Researcher: A loop phenylalanine sits between a strand and a helix at this site on the nucleoside-diphosphate-sugar epimerase of Salinibacter ruber.

The target is: MRCSGELLAHTRFHYIYDITTHCLGFFTVYGPRQRPDLAIHKFARQLLTDQPITMYGDGTSSRDYTYVADIVDGIVLSLRRAKGLDDPEYEIINLGGSETTQLKDLISGIAEAMDIAPEIEQLPTQPGDVKRTYADISKARELLGYEPDTPIDEGLKKFADWVTAYYADRPVLEV

The starting minibinder is: RPIRLIRILIMSPSGDRRIELDLDDDTGKVKAKITDENGEEEFEGSVSNFEQLREFLRKQEAAILKVLSNN

Predicted structure:
Amino acid sequence: MRCSGELLAHTRFHYIYDITTHCLGFFTVYGPRQRPDLAIHKFARQLLTDQPITMYGDGTSSRDYTYVADIVDGIVLSLRRAKGLDDPEYEIINLGGSETTQLKDLISGIAEAMDIAPEIEQLPTQPGDVKRTYADISKARELLGYEPDTPIDEGLKKFADWVTAYYADRPVLEV
Amino acid sequence: RPIRLIRILIMSPSGDRRIELDLDDDTGKVKAKITDENGEEEFEGSVSNFEQLREFLRKQEAAILKVLSNN
């Protein structure tokens, strides 16, 4: 639904073009060069500066964390489908990761990947926090053959390697 | 005959952050327009197969993450 305004603009020129449009949805995307104020990079900064990691709630809330290369794969598959069509189409297709991850496991995972023991400061659940989110990617699997294949531990290791190098010659500001 | 255009659109829920990837299927010209609260960046290339398309996108991963990391 959020992408339908762009389709309307394109359909007014439709008589000149065959236009296939895929509106791709996503959840939390991560990887090397993620912004420093977002969760995984923020945890890494706290680890590097010996600050406690702030964990809201008991750590059992779950999120879909999608590695950026899996998003790139989904985009390529989306274009492959579009190129193979005889007639134009408009589809909204959610991309996501291979698994959901509990917050406590995300924290321990980045700490293990960086080889730094975490200190946890648990705080009360924030208002409006959602216990669990995940992508329903069944349409992406069916239409695109999308199969995200980066397990969270593998993605966190790639991030950890990047973030360690990134801060080797620059300051890490405390969170 | 109609010109075949393929558009991939990836948007934040508010629509403020977006990636628009346009492929002209006849010429292989690809354009990526990446928009956030600070403005637009455009990247162009020509691709003749899916491996070249993947490599074009890999070069843009930092810009892609700027858009998609704020979900």

How do they meet?

Modeller: Every structure and binding effect here is computed, not measured. The binder's first strand pairs with the target backbone from Asp18 to Leu24, while its helix lies against target Val68 to Lys83. Both reach that phenylalanine, Phe26.

Researcher: What if the binder has valine in place of Ile3 and phenylalanine in place of both Arg54 and Asn71?

Modeller: The predicted effect is negative. Val3 loses the backbone hydrogen bond to target Asp18, and Phe54 cannot keep the salt bridge to target Asp73. Either loss could matter.

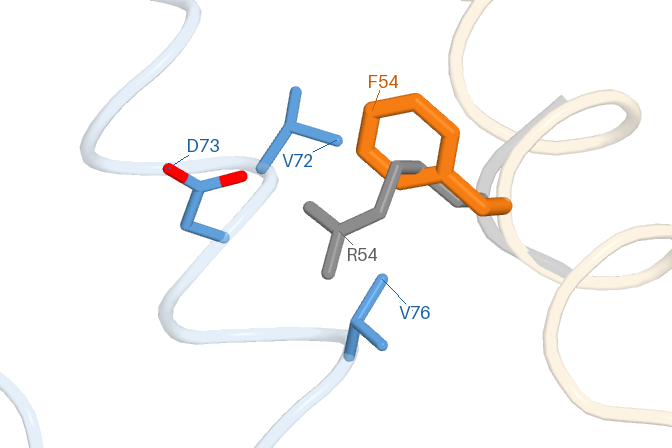
Phenylalanine (new, orange) in place of Arg54 (old, gray), with target Val72, Asp73 and Val76 (blue). Each close-up shows one of several predicted models, with close polar atoms joined by dashes; the text goes by what most predictions agree on, which may be fewer bonds.

Researcher: Histidine in place of Arg4, arginine in place of Ile10 and isoleucine in place of Leu53?

Modeller: Predicted binding is about the same, so the starting design stays. Arg10 keeps target Phe26 but leaves Leu24 and Ile75. The pose shifts and strand pairing loosens, with surprisingly little consequence.

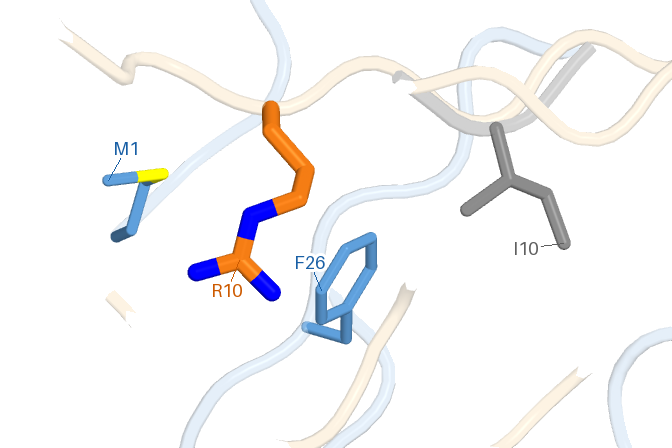
Arginine in place of Ile10, with target Met1 and Phe26, the old binder overlaid on the new pose.

Researcher: Serine in place of Asn70?

Modeller: Expected affinity is essentially unchanged, and serine is not kept. Either residue in this tail position only grazes the target.

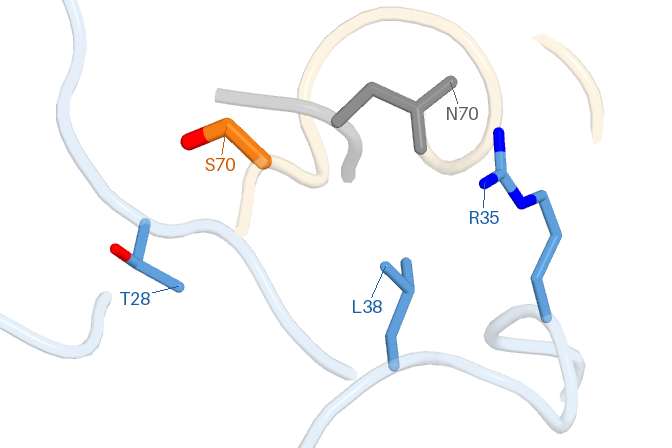
Serine in place of Asn70, with target Thr28, Arg35 and Leu38.

Researcher: Valine in place of both Ile8 and Leu21?

Modeller: This variant is expected to be a stronger binder and becomes the best design so far. Both strand positions now rest against target Ile75. Smaller hydrophobic side chains may fit the target helix more snugly, though neither mutation is isolated.

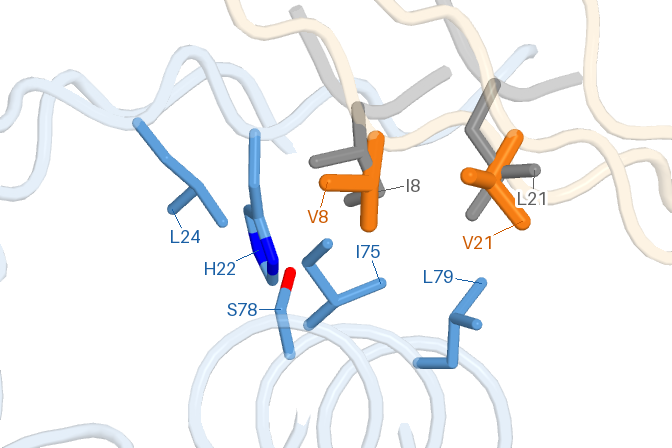
Valine in place of Ile8 and Leu21, with target Leu24, Ile75 and Leu79.

Researcher: Glutamine in place of Arg4, methionine in place of Leu23 and lysine in place of Arg54?

Modeller: The predicted effect is neutral, and none is kept. Lys54 preserves the salt bridge to target Asp73. Met23 gains packing against target Leu79 and Lys83, perhaps offsetting the hydrogen bonds lost with Arg4.

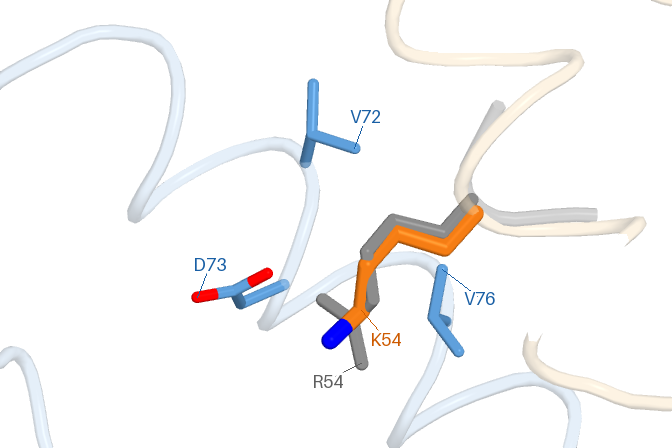
Lysine in place of Arg54, with target Asp73 and Val76.

Researcher: Isoleucine in place of Val30?

Modeller: That is predicted to strengthen binding and carries forward. From the binder's third strand, isoleucine reaches target Leu79, where valine made no lasting contact. Its extra carbon probably extends the hydrophobic interface.

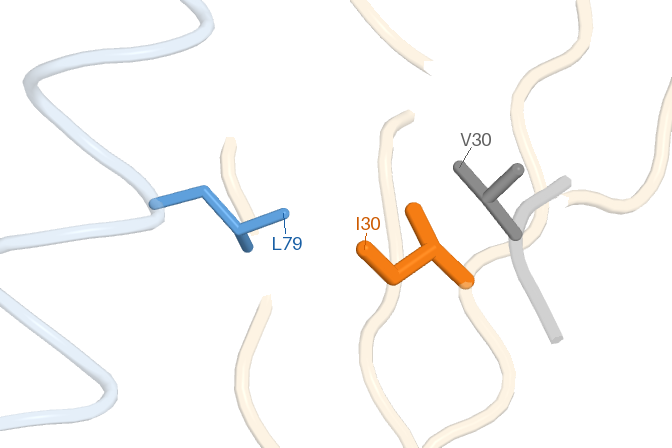
Isoleucine in place of Val30, with target Leu79.

Researcher: Glutamate in place of Met11?

Modeller: Expected affinity falls sharply. Both residues only brush the target, so local contacts don't explain it. Further along the strand, binder Ile3 loses target Tyr17 and Asp18.

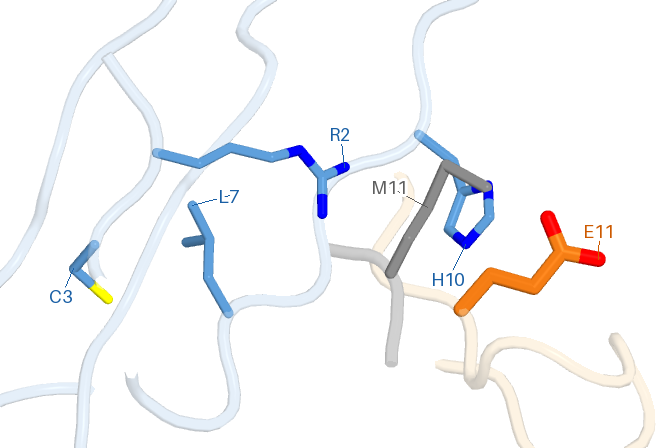
Glutamate in place of Met11, with target Arg2, Cys3 and His10.

Researcher: Asparagine in place of Val8, tyrosine in place of Arg54 and histidine in place of Leu65?

Modeller: These are predicted to weaken binding greatly. The pose shifts, the salt bridge to target Asp73 disappears, and His65 leaves target Val29 and Gly31. Asn8 and His65 form new hydrogen bonds, which may not repay the cost of burying polar groups.

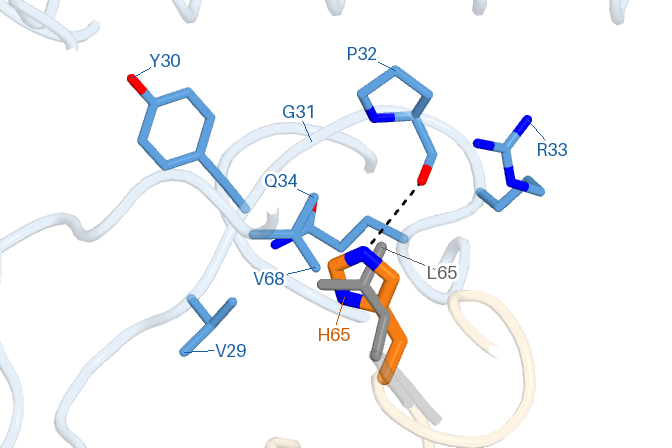
Histidine in place of Leu65, with target Val29, Tyr30 and Pro32.

Researcher: Proline in place of Ile6?

Modeller: The predicted effect is strongly negative. Proline keeps target Ala82 but loses Lys83, and binder Ile3 unpairs from target Asp18. With its rigid ring and no amide hydrogen, proline probably distorts the strand.

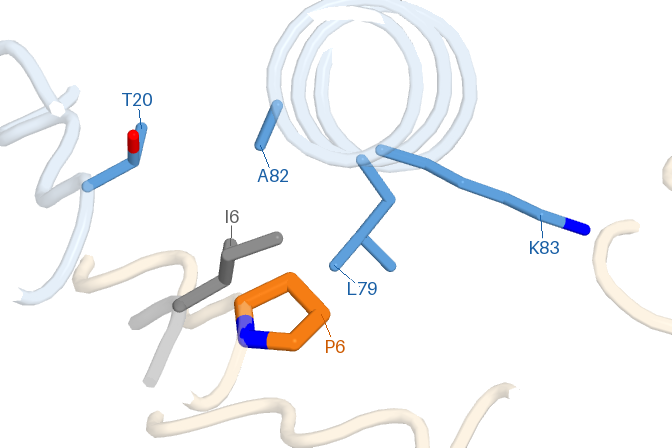
Proline in place of Ile6, with target Ala82 and Lys83.

Researcher: Phenylalanine in place of Leu5, isoleucine in place of Ala62 and lysine in place of Leu68?

Modeller: This is expected to be a much weaker binder, and its position on the target is uncertain. Leu68 lay against target Phe26, Val29 and Ile71, a hydrophobic patch that may reject a charge, but the mutations cannot be separated.

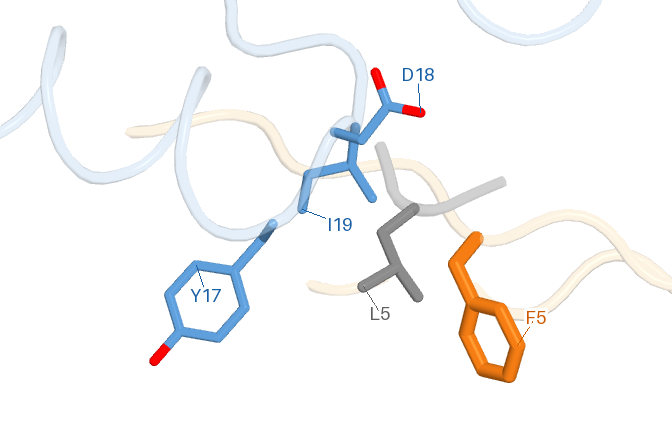
Phenylalanine in place of Leu5, with target Tyr17, Asp18 and Ile19.

Researcher: Glutamate in place of Leu23, arginine in place of Leu57 and aspartate in place of Glu61?

Modeller: Predicted binding is far weaker, with no reliable placement. Leu23 touched target Leu79 and Lys83, and Leu57 covered target Val72 and Ile75. Charges probably suit this largely nonpolar face poorly.

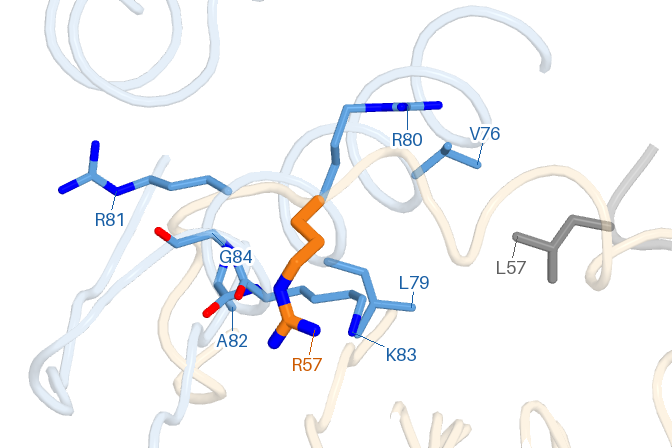
Arginine in place of Leu57, overlaid on the earlier pose, with target Val76, Leu79 and Arg80.

Researcher: Isoleucine in place of Leu5 and aspartate in place of Asn70?

Modeller: The pair is expected to reduce affinity. Ile5 loses target Tyr17 and the backbone bonds to target Asp18 and Thr20. That seems a likelier cause than the loosely engaged tail.

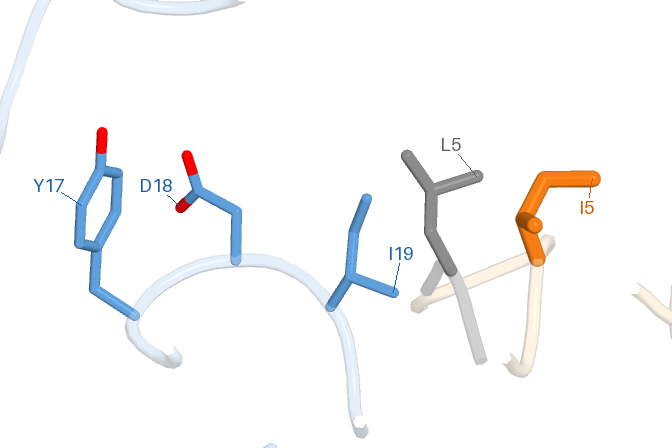
Isoleucine in place of Leu5, with target Tyr17, Asp18 and Ile19.

Researcher: Isoleucine in place of Leu9 and lysine in place of Asn70?

Modeller: Binding is predicted to weaken. Ile9 keeps the backbone pairing with target His22 and Leu24, but Lys70 brings a positive charge near target Arg35, which may repel it.

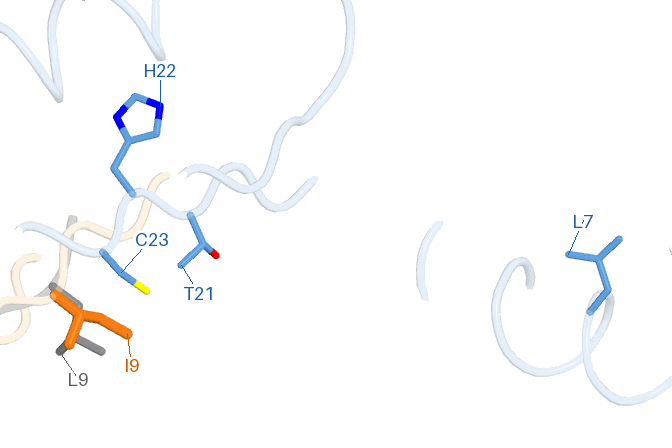
Isoleucine in place of Leu9, with target His22 and Cys23.

Researcher: Alanine in place of Ile10?

Modeller: The predicted effect is negative. Alanine retains target Phe26 but loses Leu24 and Ile75. The neutral variant with arginine here lost those too, so side-chain bulk may matter more than those particular contacts.

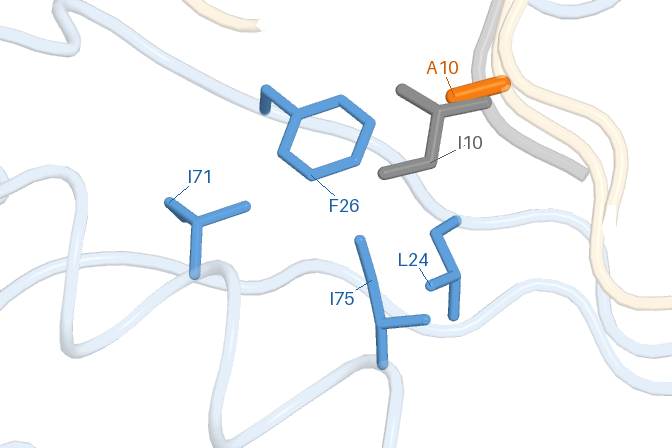
Alanine in place of Ile10, with target Leu24, Phe26 and Ile75.

Researcher: Proline in place of Ile3, asparagine in place of Arg58 and leucine in place of Glu61?

Modeller: This is expected to be a weaker binder. Pro3 gives up the pairing with target Asp18, plausibly fraying the strand, and Asn58 scarcely reaches target Val72. Leu61 meets target Val68, as glutamate did.

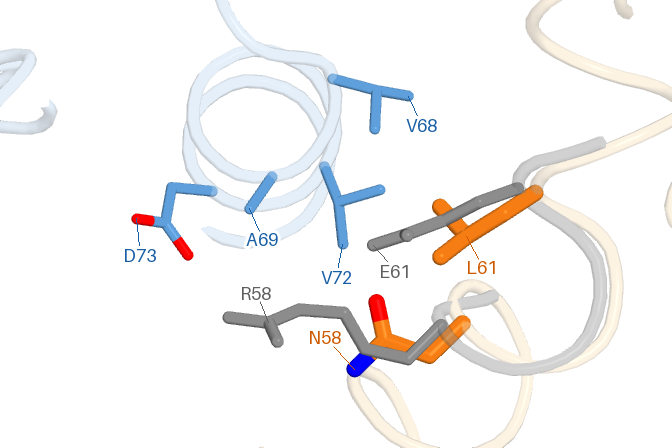
Leucine in place of Glu61 and asparagine in place of Arg58, with target Val68, Ala69 and Val72.

Researcher: Tryptophan in place of Arg58?

Modeller: It is expected to reduce affinity substantially. Tryptophan keeps target Val72 but loses Ala69, while binder Ile30 and Ile64 lose their target contacts. The bulky ring may disturb how the helices fit together.

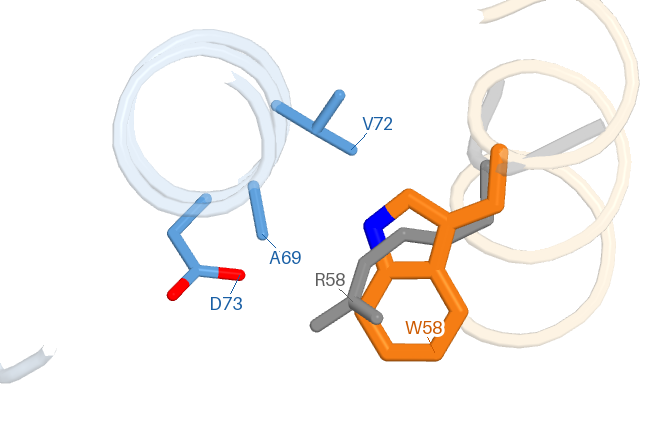
Tryptophan in place of Arg58, with target Ala69, Val72 and Asp73.

Researcher: Threonine in place of Pro2, tyrosine in place of Leu5 and lysine in place of Asn71?

Modeller: Together they are expected to enhance affinity, and all are kept. Their contacts do not show why: Thr2 still meets target Asp18, Tyr5 still meets target Tyr17, and Lys71 stays free. Elsewhere, binder Arg17 gains a salt bridge to target Glu6, and binder Ile19 reaches target Ile75, which may help.

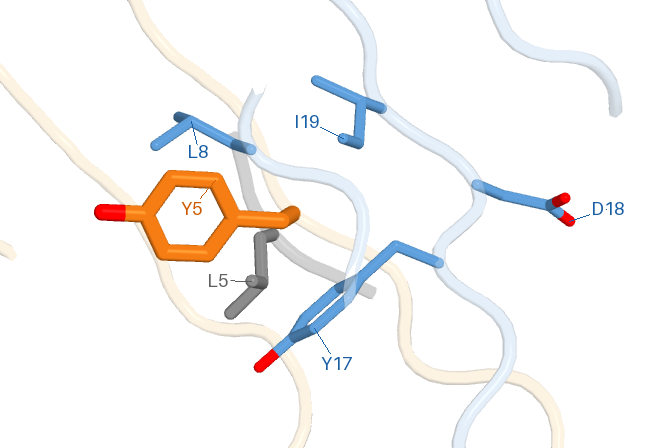
Tyrosine in place of Leu5, with target Tyr17, Asp18 and Ile19.

Researcher: Which design is best overall?

Modeller: The one combining Thr2, Tyr5, Val8, Val21, Ile30 and Lys71, which is predicted to bind far more strongly than the start.

Its sequence is: RTIRYIRVLIMSPSGDRRIEVDLDDDTGKIKAKITDENGEEEFEGSVSNFEQLREFLRKQEAAILKVLSNK

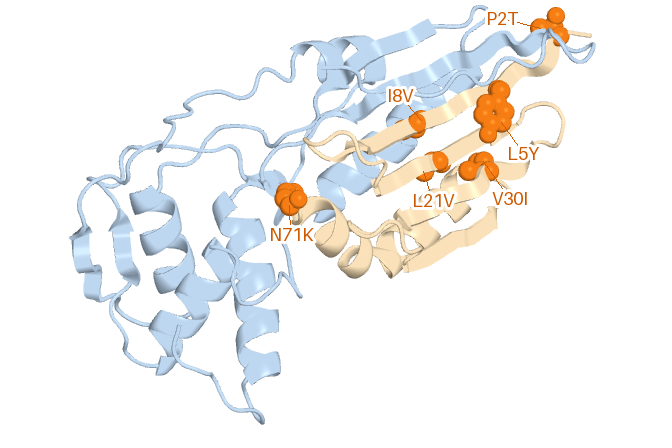
The final complex, with the target pale blue, the binder pale orange and the changed side chains as orange spheres.

Researcher: What does this target want from a binder?

Modeller: The predictions favor an unbroken strand, with binder positions 3, 5, 7 and 9 pairing along the target backbone, and Ile3 and Tyr5 against target Tyr17. They favor closely fitted aliphatic side chains around target Ile75 and Leu79: valine at binder positions 8 and 21, isoleucine at 6, 10 and 30, and leucine at 57. Binder Leu65 and Leu68 give nonpolar cover from target Phe26 to Gly31, and a positive side chain at binder position 54 matches target Asp73.

They disfavor proline in the pairing strand, alanine at 10, glutamate at 11 and tryptophan at 58. Less certainly, since those mutations come in groups, they disfavor charged or polar replacements for binder Val8, Leu23, Leu57, Leu65 and Leu68, and a positive charge beside target Arg35.